The site poses a mixed chemical problem. Most of it is a greasy patch built from methionine, isoleucine and leucine side chains on neighboring helices, and such a patch rewards nonpolar groups that cover it. Around this patch lie acidic, basic and amide side chains, which reward well-placed polar partners. A binder must cover the first without stranding charge on it, and satisfy the second without giving up coverage.

The target is a flavodoxin domain-containing protein from Bacillota, and the binder is a nanobody of 113 residues. All structures and outcomes here, including the direction of every change in binding, were computed and never checked by measurement.

Target sequence: MEKTVVIYKSKHGSTKKYAEWIGEELCCPVIAEADFSKKDFDNYENVIFGGCVQAGGIMGFDIIKKNMRRLQGKKLVVFAVGLNVMQKETRMQLREINFGKRKLAGITCYYCPGAYSPENIHGIDAGIMKMMVNMLKSKKPIETTDEDRVLLEHVQNGVDMTDRKYIEPIVAEFK

Starting nanobody: QVQLQESGGGLVQAGGSLRLSCAASGNGPYFRLMGWYRQAPGKEREFVAAIDINGETLYADSVKGRFTISRDNAKNTVYLQMNSLKPEDTAVYYCASIIFGYWGQGTQVTVSS

Structure prediction before any mutation:
């Protein structure tokens, strides 16, 4: 196997978990984006970048976007981690936002469901979650759908949709 | 399919004002919690403001007092009134359905000094 690296940017742990699972399967280094310099690309022929989705963007993806020249001739795979990434409309929009420029259009991207824990949410994100809870709780019981009840449960108690199976197509790119 | 279409961006002098609009189409609960985000060159998208179906609002500290989010539920439209604009407000502004993580195409706002 040619030299491979997994680079990741994780906010809440799910992206790191997927990156570590991939590194175990491929027996390769797993490096946080903050610890990876652009010169380090010269040591690898296979690059896997994973980022969590925030506000439509793949966090940390700039290390790839700004270094596409250094990646010429290398195999590049990206994975995006998020709560809604398995929805077709979400994947189409993530593709447009993150890979819409011509030089980025050919990048292979896989999608991995993430996790959410309210204990790890701070600042503006916590304010948004509070707005969701208040809005959902203000609905009359007869107006509340099953989807509303599930959403309220997830926002208040968290959800973990991570599953090791989602690394399988990523690993298959290199085996 | 939900579509979000932003409009109202443009070039404005520092201290000036702009009003952004976001028209939403489609059925379902997508319009219950709406917001504006922005992305300056070389930065991640950042939160600007949110409004729920009942009119309750939340603002980023950097825009509080200068920007006002509002909505017209009959038109399925969300607005961002931006006053006292600064060069630091230069960005592409995106309308969002926050619960579903769905985004518009963005509208450019450029504030010259």
């Amino acid at each position: 196997m040619e030299k491979t690296v997994v680079i990741y940017k994780s906010k809440h742990g799910s992206t790191k978990k997927y990156a570590e699972w991939i590194g175990e399967e491929l027996c390769c280094p797993v490096i946080a984006e903050a610890d990876f310099s652009k010169k380090d690309f010269d040591n690898y022929e296979n690059v896997i970048f994973g980022g969590c989705v925030q506000a439509g963007g793949i966090m940390g993806f700039d290390i790839i976007k700004k270094n596409m020249r250094r990646l010429q001739g290398k195999k590049l795979v990206v994975f995006a981690v998020g709560l809604n990434v398995m929805q077709k409309e979400t994947r189409m929009q993530l593709r447009e936002i993150n890979f819409g420029k011509r030089k980025l259009a050919g990048i292979t991207c896989y999608y991995c469901p993430g996790a959410y824990s309210p204990e790890n949410i701070h600042g503006i994100d916590a304010g948004i979650m509070k707005m969701m809870v208040n809005m959902l709780k203000s609905k009359k019981p007869i107006e509340t759908t099953d989807e509303d009840r599930v959403l309220l449960e997830h926002v208040q108690n968290g959800v973990d949709m991570t599953d090791r199976k989602y690394i399988e197509p990523i690993v298959a790119e290199f085996k | 399919q939900v579509q979000l279409q932003e409009s109202g961006g443009g070039l404005v002098q520092a201290g000036g004002s702009l009003r952004l609009s976001c028209a939403a189409s489609g059925n379902g609960p997508y319009f219950r919690l709406m917001g504006w985000y922005r992305q300056a060159p070389g930065k991640e998208r950042e939160f600007v403001a949110a409004i729920d179906i009942n009119g309750e609002t939340l603002y980023a500290d950097s825009v509080k007092g200068r920007f006002t989010i509002s909505r017209d539920n009959a038109k399925n439209t969300v607005y961002l009134q931006m006053n006292s604009l600064k060069p630091e407000d230069t960005a592409v502004y995106y309308c969002a359905s926050i619960i579903f993580g769905y985004w518009g195409q963005g509208t450019q706002v450029t504030v010259s000094s």

Numbering runs sequentially along each chain, not by an antibody scheme. In the starting model, binder Leu33 (CDR1), Ala50 and Leu58 (CDR2) and Ile99 (CDR3) covered target Met131, Met132 and their neighbors. Binder Arg32 formed a salt bridge with target Asp148 but sat close to target Lys139, a like charge. The backbone of binder Phe100 hydrogen-bonded to target Asn84, and binder Tyr102 lay against target Glu89 and Gln93.

Each variant below carried one or more swaps and was compared with the incumbent, the best design up to that point. The starting nanobody was the first incumbent.

## Variant 1: D52A

Put simply, D52A was predicted to make this binder stick to the target more tightly, and it became the incumbent. Residue 52 is in CDR2. Asp52 had made only marginal contact with target Met131 and Met135, whereas Ala52 rested on Met135. Nearby, binder Glu56 gained contact with Met131 and a hydrogen bond to target Asn134, while binder Arg45 lost one to the backbone of Ala55. A likely reason is that a small nonpolar group suits methionine better than a carboxylate does.

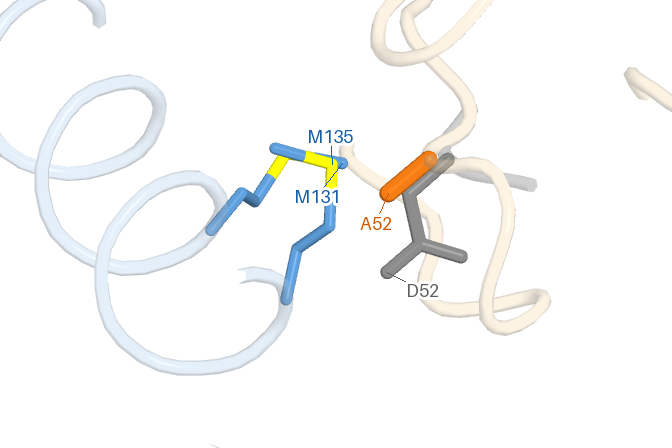
D52A, with the old side chain in gray, the new one in orange and target Met131 and Met135 in blue. In every panel, a dashed line is a polar contact in that particular model; some don't hold up in repeat predictions, and the text doesn't count them.

## Variant 2: L33Y

Binding by the L33Y variant was predicted to trail that of the incumbent by a wide margin, so Leu33 stayed. This CDR1 residue lay against target Met131 and Met132. Tyr33 kept both contacts and added Met135, but binder Arg32 lost its own contact with Met135, and binder Ile99 lost Leu151. The larger, partly polar ring perhaps displaced its neighbors, though the modest contact changes do not fully explain so large a drop.

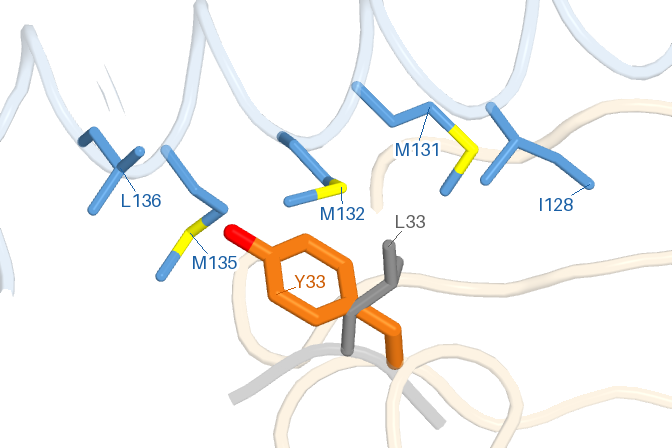
L33Y beside target Ile128, Met131, Met132, Met135 and Leu136.

## Variant 3: R32Y

Should the binder carry R32Y, its affinity for the target was expected to rise, and the swap was carried forward. In CDR1, Arg32 had paired with target Asp148 and touched Met135, with Lys139 uncomfortably near. Tyr32 gave up the salt bridge but hydrogen-bonded to both Lys139 and Asp148, and lay against Met132, Met135, Leu136 and Asp148. Tyrosine probably suited this border because it is both aromatic and polar, and carries no charge to repel the lysine.

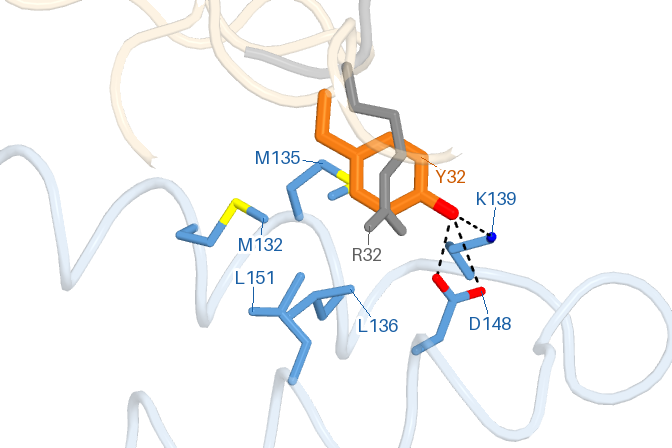
R32Y with target Met132, Met135, Leu136, Lys139, Asp148 and Leu151.

## Variant 4: Y30D, T57P and F100W

Y30D, T57P and F100W together in the binder: likely a far poorer binder than the incumbent, which was kept. Residue 30 (CDR1) had no steady target contact before or after, and residue 57 (CDR2) lost a marginal one with Met131. In CDR3, Trp100 reached target Glu147, Asp148 and Leu151, but the backbone hydrogen bond to Asn84 was gone. Binder Tyr32 also lost Met132, Leu136 and its hydrogen bond to Lys139. The damage at Tyr32 may have outweighed the new contacts, but the three swaps cannot be judged separately.

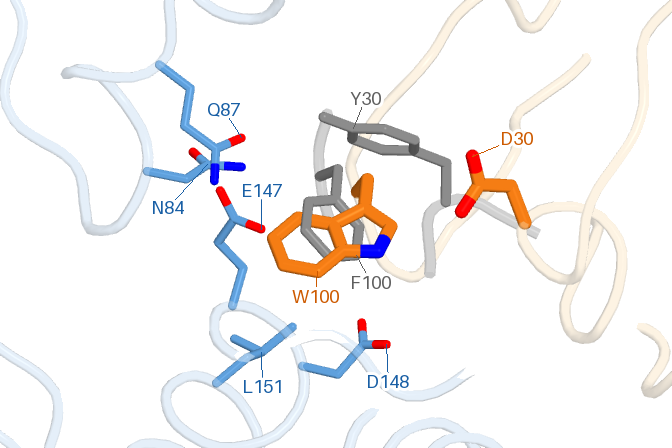
F100W and Y30D with target Asn84, Gln87, Glu147, Asp148 and Leu151.

## Variant 5: G101K

Put simply, G101K was predicted to make this binder stick to the target much less tightly, and Gly101 was retained. This CDR3 residue only grazed target Asn84 and Gln93, and Lys101 did no more. The changes appeared elsewhere: binder Tyr32 lost Met132, Leu33 lost Ile128, and Ile99 exchanged Met129 for Leu151. A long, charged side chain in place of none may have disturbed the loop, with no new target contact of its own to compensate.

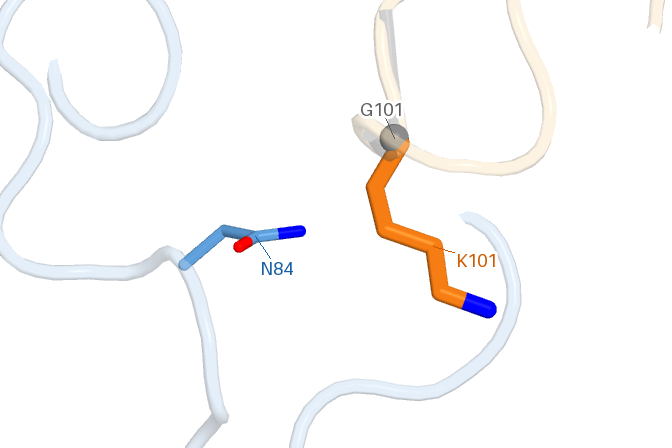
G101K near target Asn84.

## Variant 6: F100L

Binding by the F100L variant was predicted to trail that of the incumbent, so Phe100 remained. The backbone of this CDR3 residue hydrogen-bonded to target Asn84 with either side chain. Contacts around it were lost, however: binder Tyr32 left Met132, while Leu33 and Ile98 both left Ile128. The backbone bond was therefore not enough by itself. Leucine, smaller and not aromatic, probably supported the surrounding residues less well.

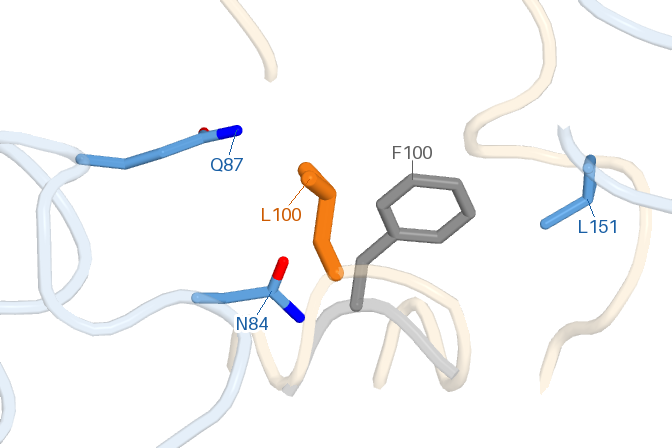
F100L with target Asn84, Gln87 and Leu151.

## Variant 7: Y32L, L33V and I99L

Should the binder carry Y32L, L33V and I99L, its affinity for the target was expected to fall sharply; none was adopted. Leu32 (CDR1) still touched target Met132 and Met135 but lost Leu136, Asp148 and both hydrogen bonds. Val33 (CDR1) was reduced to marginal contact with Met131 and Met132. Leu99 (CDR3) kept everything Ile99 had, namely Met129, Met132 and the backbone bond to Asn84. Lost polar contacts and thinner coverage plausibly both contributed, but the shares cannot be separated.

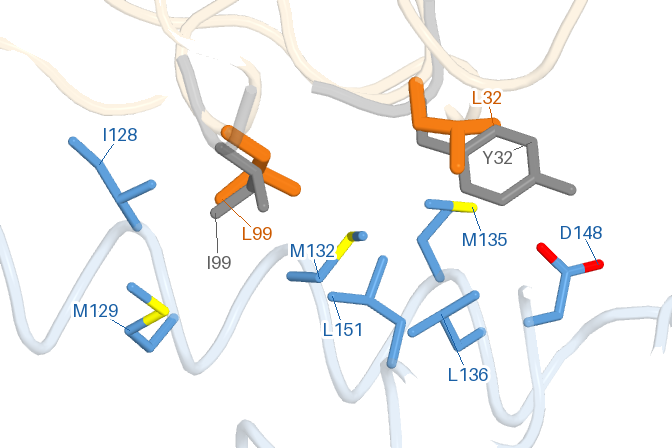
Y32L and I99L with target Ile128, Met129, Met132, Met135, Leu136, Asp148 and Leu151.

## Variant 8: Y30R, F31L and I51Y

Y30R, F31L and I51Y together in the binder: likely a better binder than the incumbent, and all three were carried forward. In CDR1, Tyr30 had no steady partner, while Arg30 hydrogen-bonded to target Gln87. Residue 31, also in CDR1, had no steady contact either way, and residue 51 in CDR2 stayed at the margin of Met131. The new hydrogen bond is the clearest visible gain, but the swaps came together and none can be given the credit.

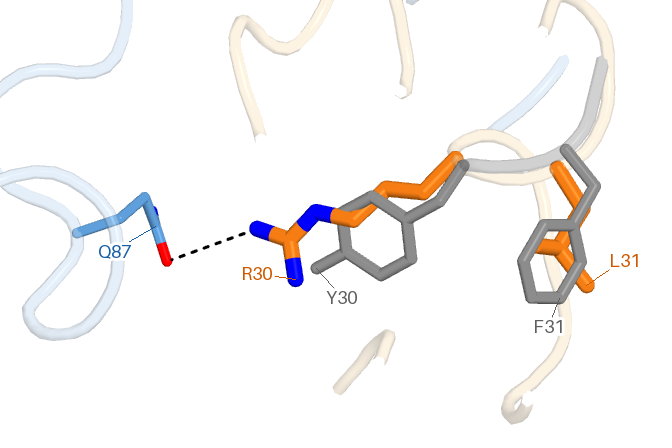
Y30R and F31L with target Gln87.

## Variant 9: Y51F

Put simply, Y51F was predicted to make this binder stick to the target about as before, and the incumbent stood. In CDR2, Phe51 grazed target Met131 just as Tyr51 had. The binder's Gln1 lost a hydrogen bond to Glu89, with no visible cost. Removing the hydroxyl probably mattered little because this side chain had so slight a role at the interface.

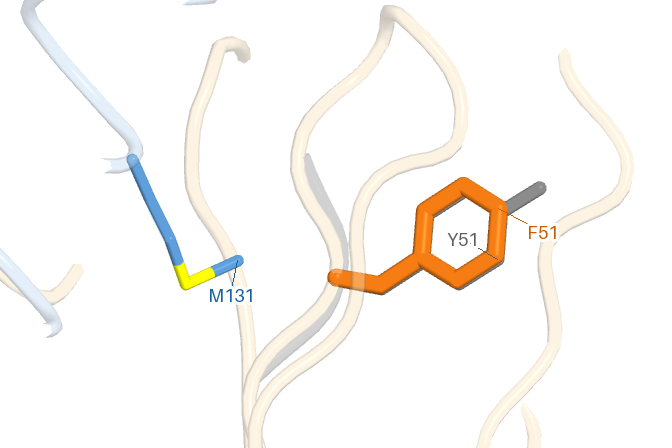
Y51F near target Met131.

## Variant 10: Y32L, A50D and F100H

Binding by the variant with Y32L, A50D and F100H was predicted to trail that of the incumbent by a wide margin, and all three were dropped. In CDR1, Leu32 kept target Met135 and touched Lys139, but lost the hydrogen bonds to Lys139 and Asp148. In CDR2, Asp50 still lay against Met131, now presenting a charge to it. In CDR3, His100 lost both the backbone bond to Asn84 and contact with Leu151. Binder Arg30 also lost Gln87. Each swap offers a plausible fault, and none is isolated.

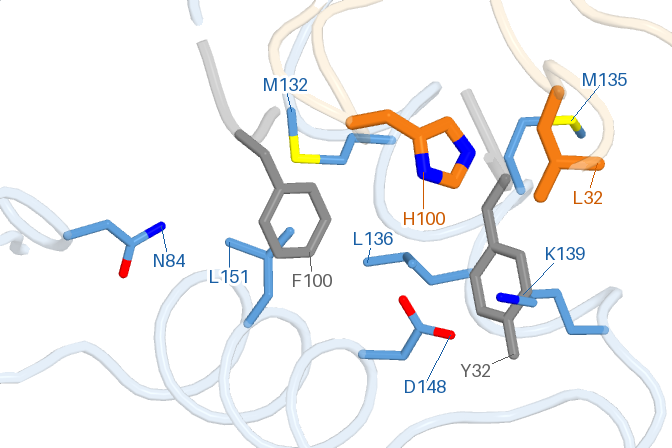
Y32L and F100H with target Asn84, Met132, Met135, Leu136, Lys139, Asp148 and Leu151.

## Variant 11: F100V

Should the binder carry F100V, its affinity for the target was expected to fall, so Phe100 was kept. This CDR3 phenylalanine touched target Leu151 while its backbone hydrogen-bonded to Asn84. Val100 lost both, leaving marginal contact with Asn84, Gln87 and Thr90. Binder Arg30 lost its bond to Gln87, and Tyr32 lost Met132. As with leucine, a smaller aliphatic group probably filled this place too poorly.

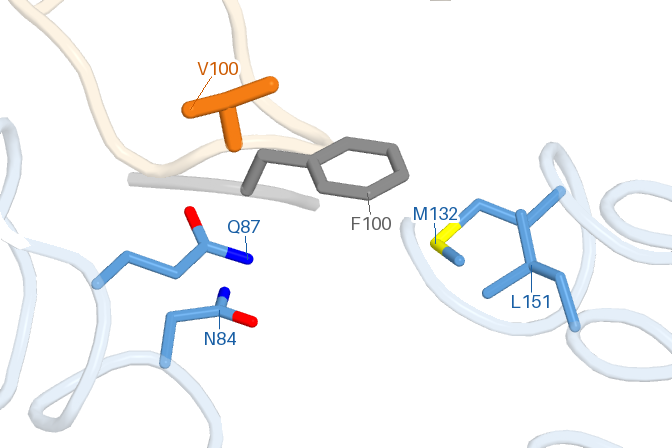
F100V with target Asn84, Gln87, Met132 and Leu151.

## Variant 12: T57M

T57M in the binder: likely on par with the incumbent, which was left unchanged. Both Thr57 and Met57, in CDR2, only grazed target Met131. Elsewhere, binder Tyr102 gained a hydrogen bond to Gln87 but lost contact with Gln93, and Gln1 lost its bond to Glu89. A longer nonpolar side chain offered little, presumably because it found no firmer contact.

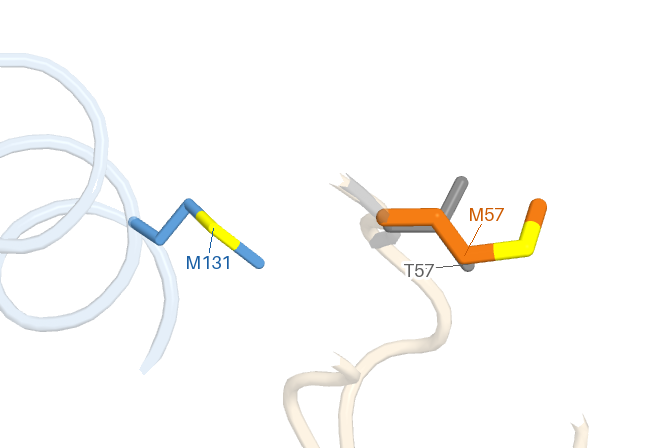
T57M near target Met131.

## Variant 13: L58I, Y59N and F100S

Put simply, L58I, Y59N and F100S together were predicted to make this binder stick to the target less tightly, and none was kept. Ile58 (CDR2) held target Ile124, Gly127 and Met131 but lost Ile128. Residue 59, also in CDR2, stayed at the margin of Ile124. Ser100 (CDR3) kept the backbone bond to Asn84 but lost Leu151. Binder Leu33 also lost Ile128 and Met131. Reduced nonpolar coverage is the likely theme, though its source among the three is unresolved.

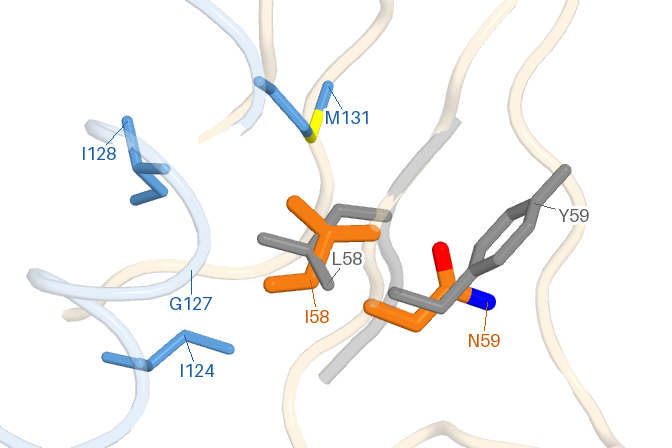
L58I and Y59N with target Ile124, Gly127, Ile128 and Met131.

## Variant 14: Y51S

Binding by the Y51S variant was predicted to resemble that of the incumbent, so Tyr51 stayed. In CDR2, the small, polar Ser51 grazed target Met131 much as tyrosine had, and binder Gln1 again lost its bond to Glu89. Since the ring could be removed without predicted harm, its bulk probably contributed little here.

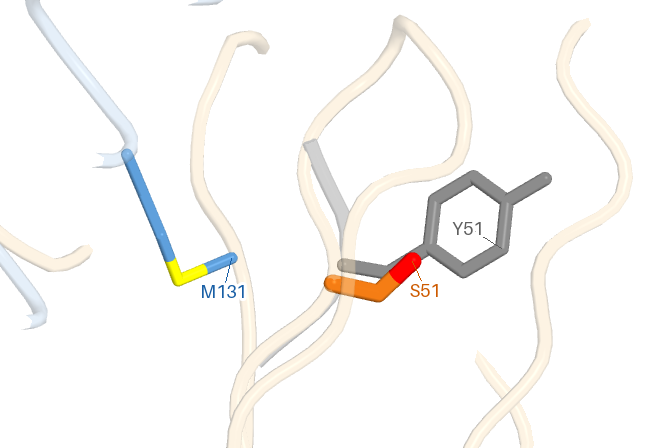
Y51S near target Met131.

## Variant 15: Y51D, E56T and Y59R

Should the binder carry Y51D, E56T and Y59R, its affinity for the target was expected to hold steady, and the incumbent was retained. All three positions are in CDR2. Residues 51 and 59 kept their marginal contacts with target Met131 and Ile124. Thr56 lost the hydrogen bond to Asn134 and most of the contact with Met131, while binder Asn54 gained a hydrogen bond to Ser138. That gain may have offset the loss, but the combination hides any opposing effects.

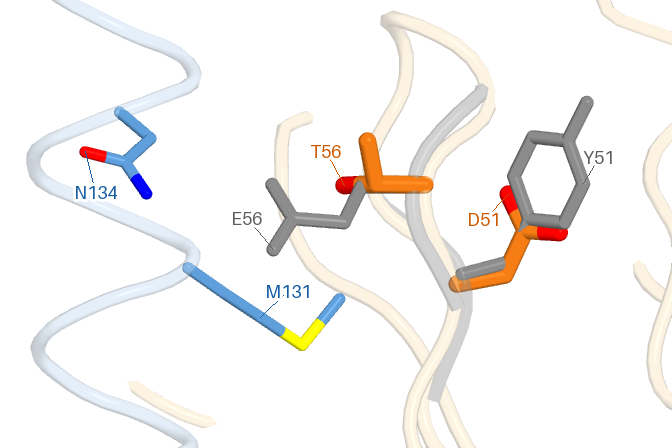
E56T and Y51D with target Met131 and Asn134.

## Variant 16: P29N

P29N in the binder: likely on par with the incumbent, which again stood. In CDR1, Pro29 had rested on target Glu147. Asn29 instead hydrogen-bonded to the backbone of Glu147 and touched Leu151. Meanwhile, binder Arg30 lost Gln87, Leu33 lost Ile128 and Tyr102 lost Gln93. The new polar contact was probably balanced by these losses.

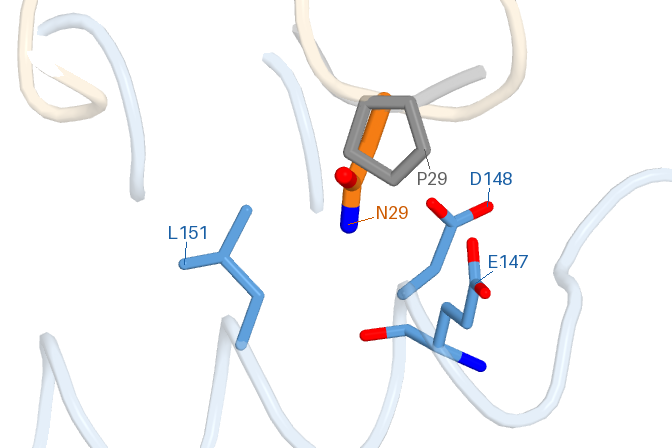
P29N with target Glu147, Asp148 and Leu151.

## Variant 17: N54Q

Put simply, N54Q was predicted to make this binder stick to the target about as before, and Asn54 was kept. In CDR2, both Asn54 and Gln54 lay against target Met135. The two side chains share the same amide chemistry and differ only in length, which probably explains the similar result.

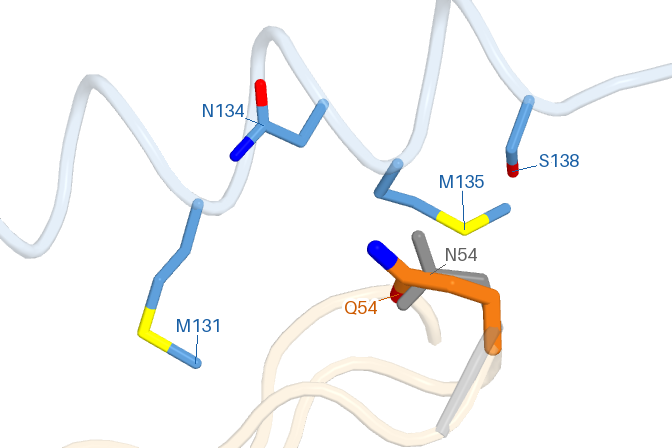
N54Q with target Met131, Asn134, Met135 and Ser138.

## The final design

The overall best was the incumbent established by variant 8, carrying D52A, R32Y, Y30R, F31L and I51Y. It was predicted to bind far better than the starting nanobody.

Final nanobody: QVQLQESGGGLVQAGGSLRLSCAASGNGPRLYLMGWYRQAPGKEREFVAAYAINGETLYADSVKGRFTISRDNAKNTVYLQMNSLKPEDTAVYYCASIIFGYWGQGTQVTVSS

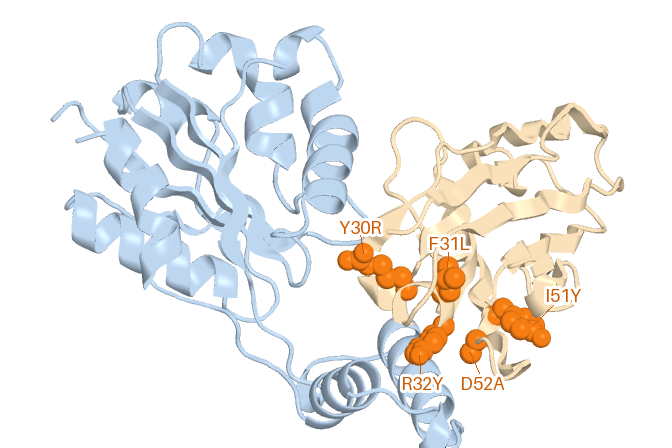
The whole final complex, with the target in pale blue, the binder in pale orange and the side chains that differ from the start as orange spheres.

## What this target wants from a binder

The predictions favor a nonpolar center with a polar, largely uncharged edge. At the center, binder Leu33 covered target Ile128, Met131 and Met132; tyrosine there was predicted to be far worse, and valine appeared only in a failed combination. Leu58 and Ile99 also supplied nonpolar cover, though their replacements were never tested alone. Position 52 favored small, nonpolar alanine over aspartate.

At the edge, position 32 favored tyrosine, which joined contact with the methionines to hydrogen bonds with Lys139 and Asp148. Leucine there appeared only in combinations that fared far worse. Arg30 offered a hydrogen bond to Gln87, but its value was never separated from that of its companions.

In CDR3, position 100 favored phenylalanine: leucine and valine were each predicted to be worse alone, and tryptophan, histidine and serine fell within losing combinations. Position 101 favored glycine over lysine.

Positions 29, 51, 54 and 57 tolerated the single swaps tried, so they offer room for change but little evident gain. The predictions advise against placing aspartate at position 52, trimming Phe100, or trading Tyr32 for a purely greasy side chain. They advise less firmly against aspartate at position 50, which was tested only in company.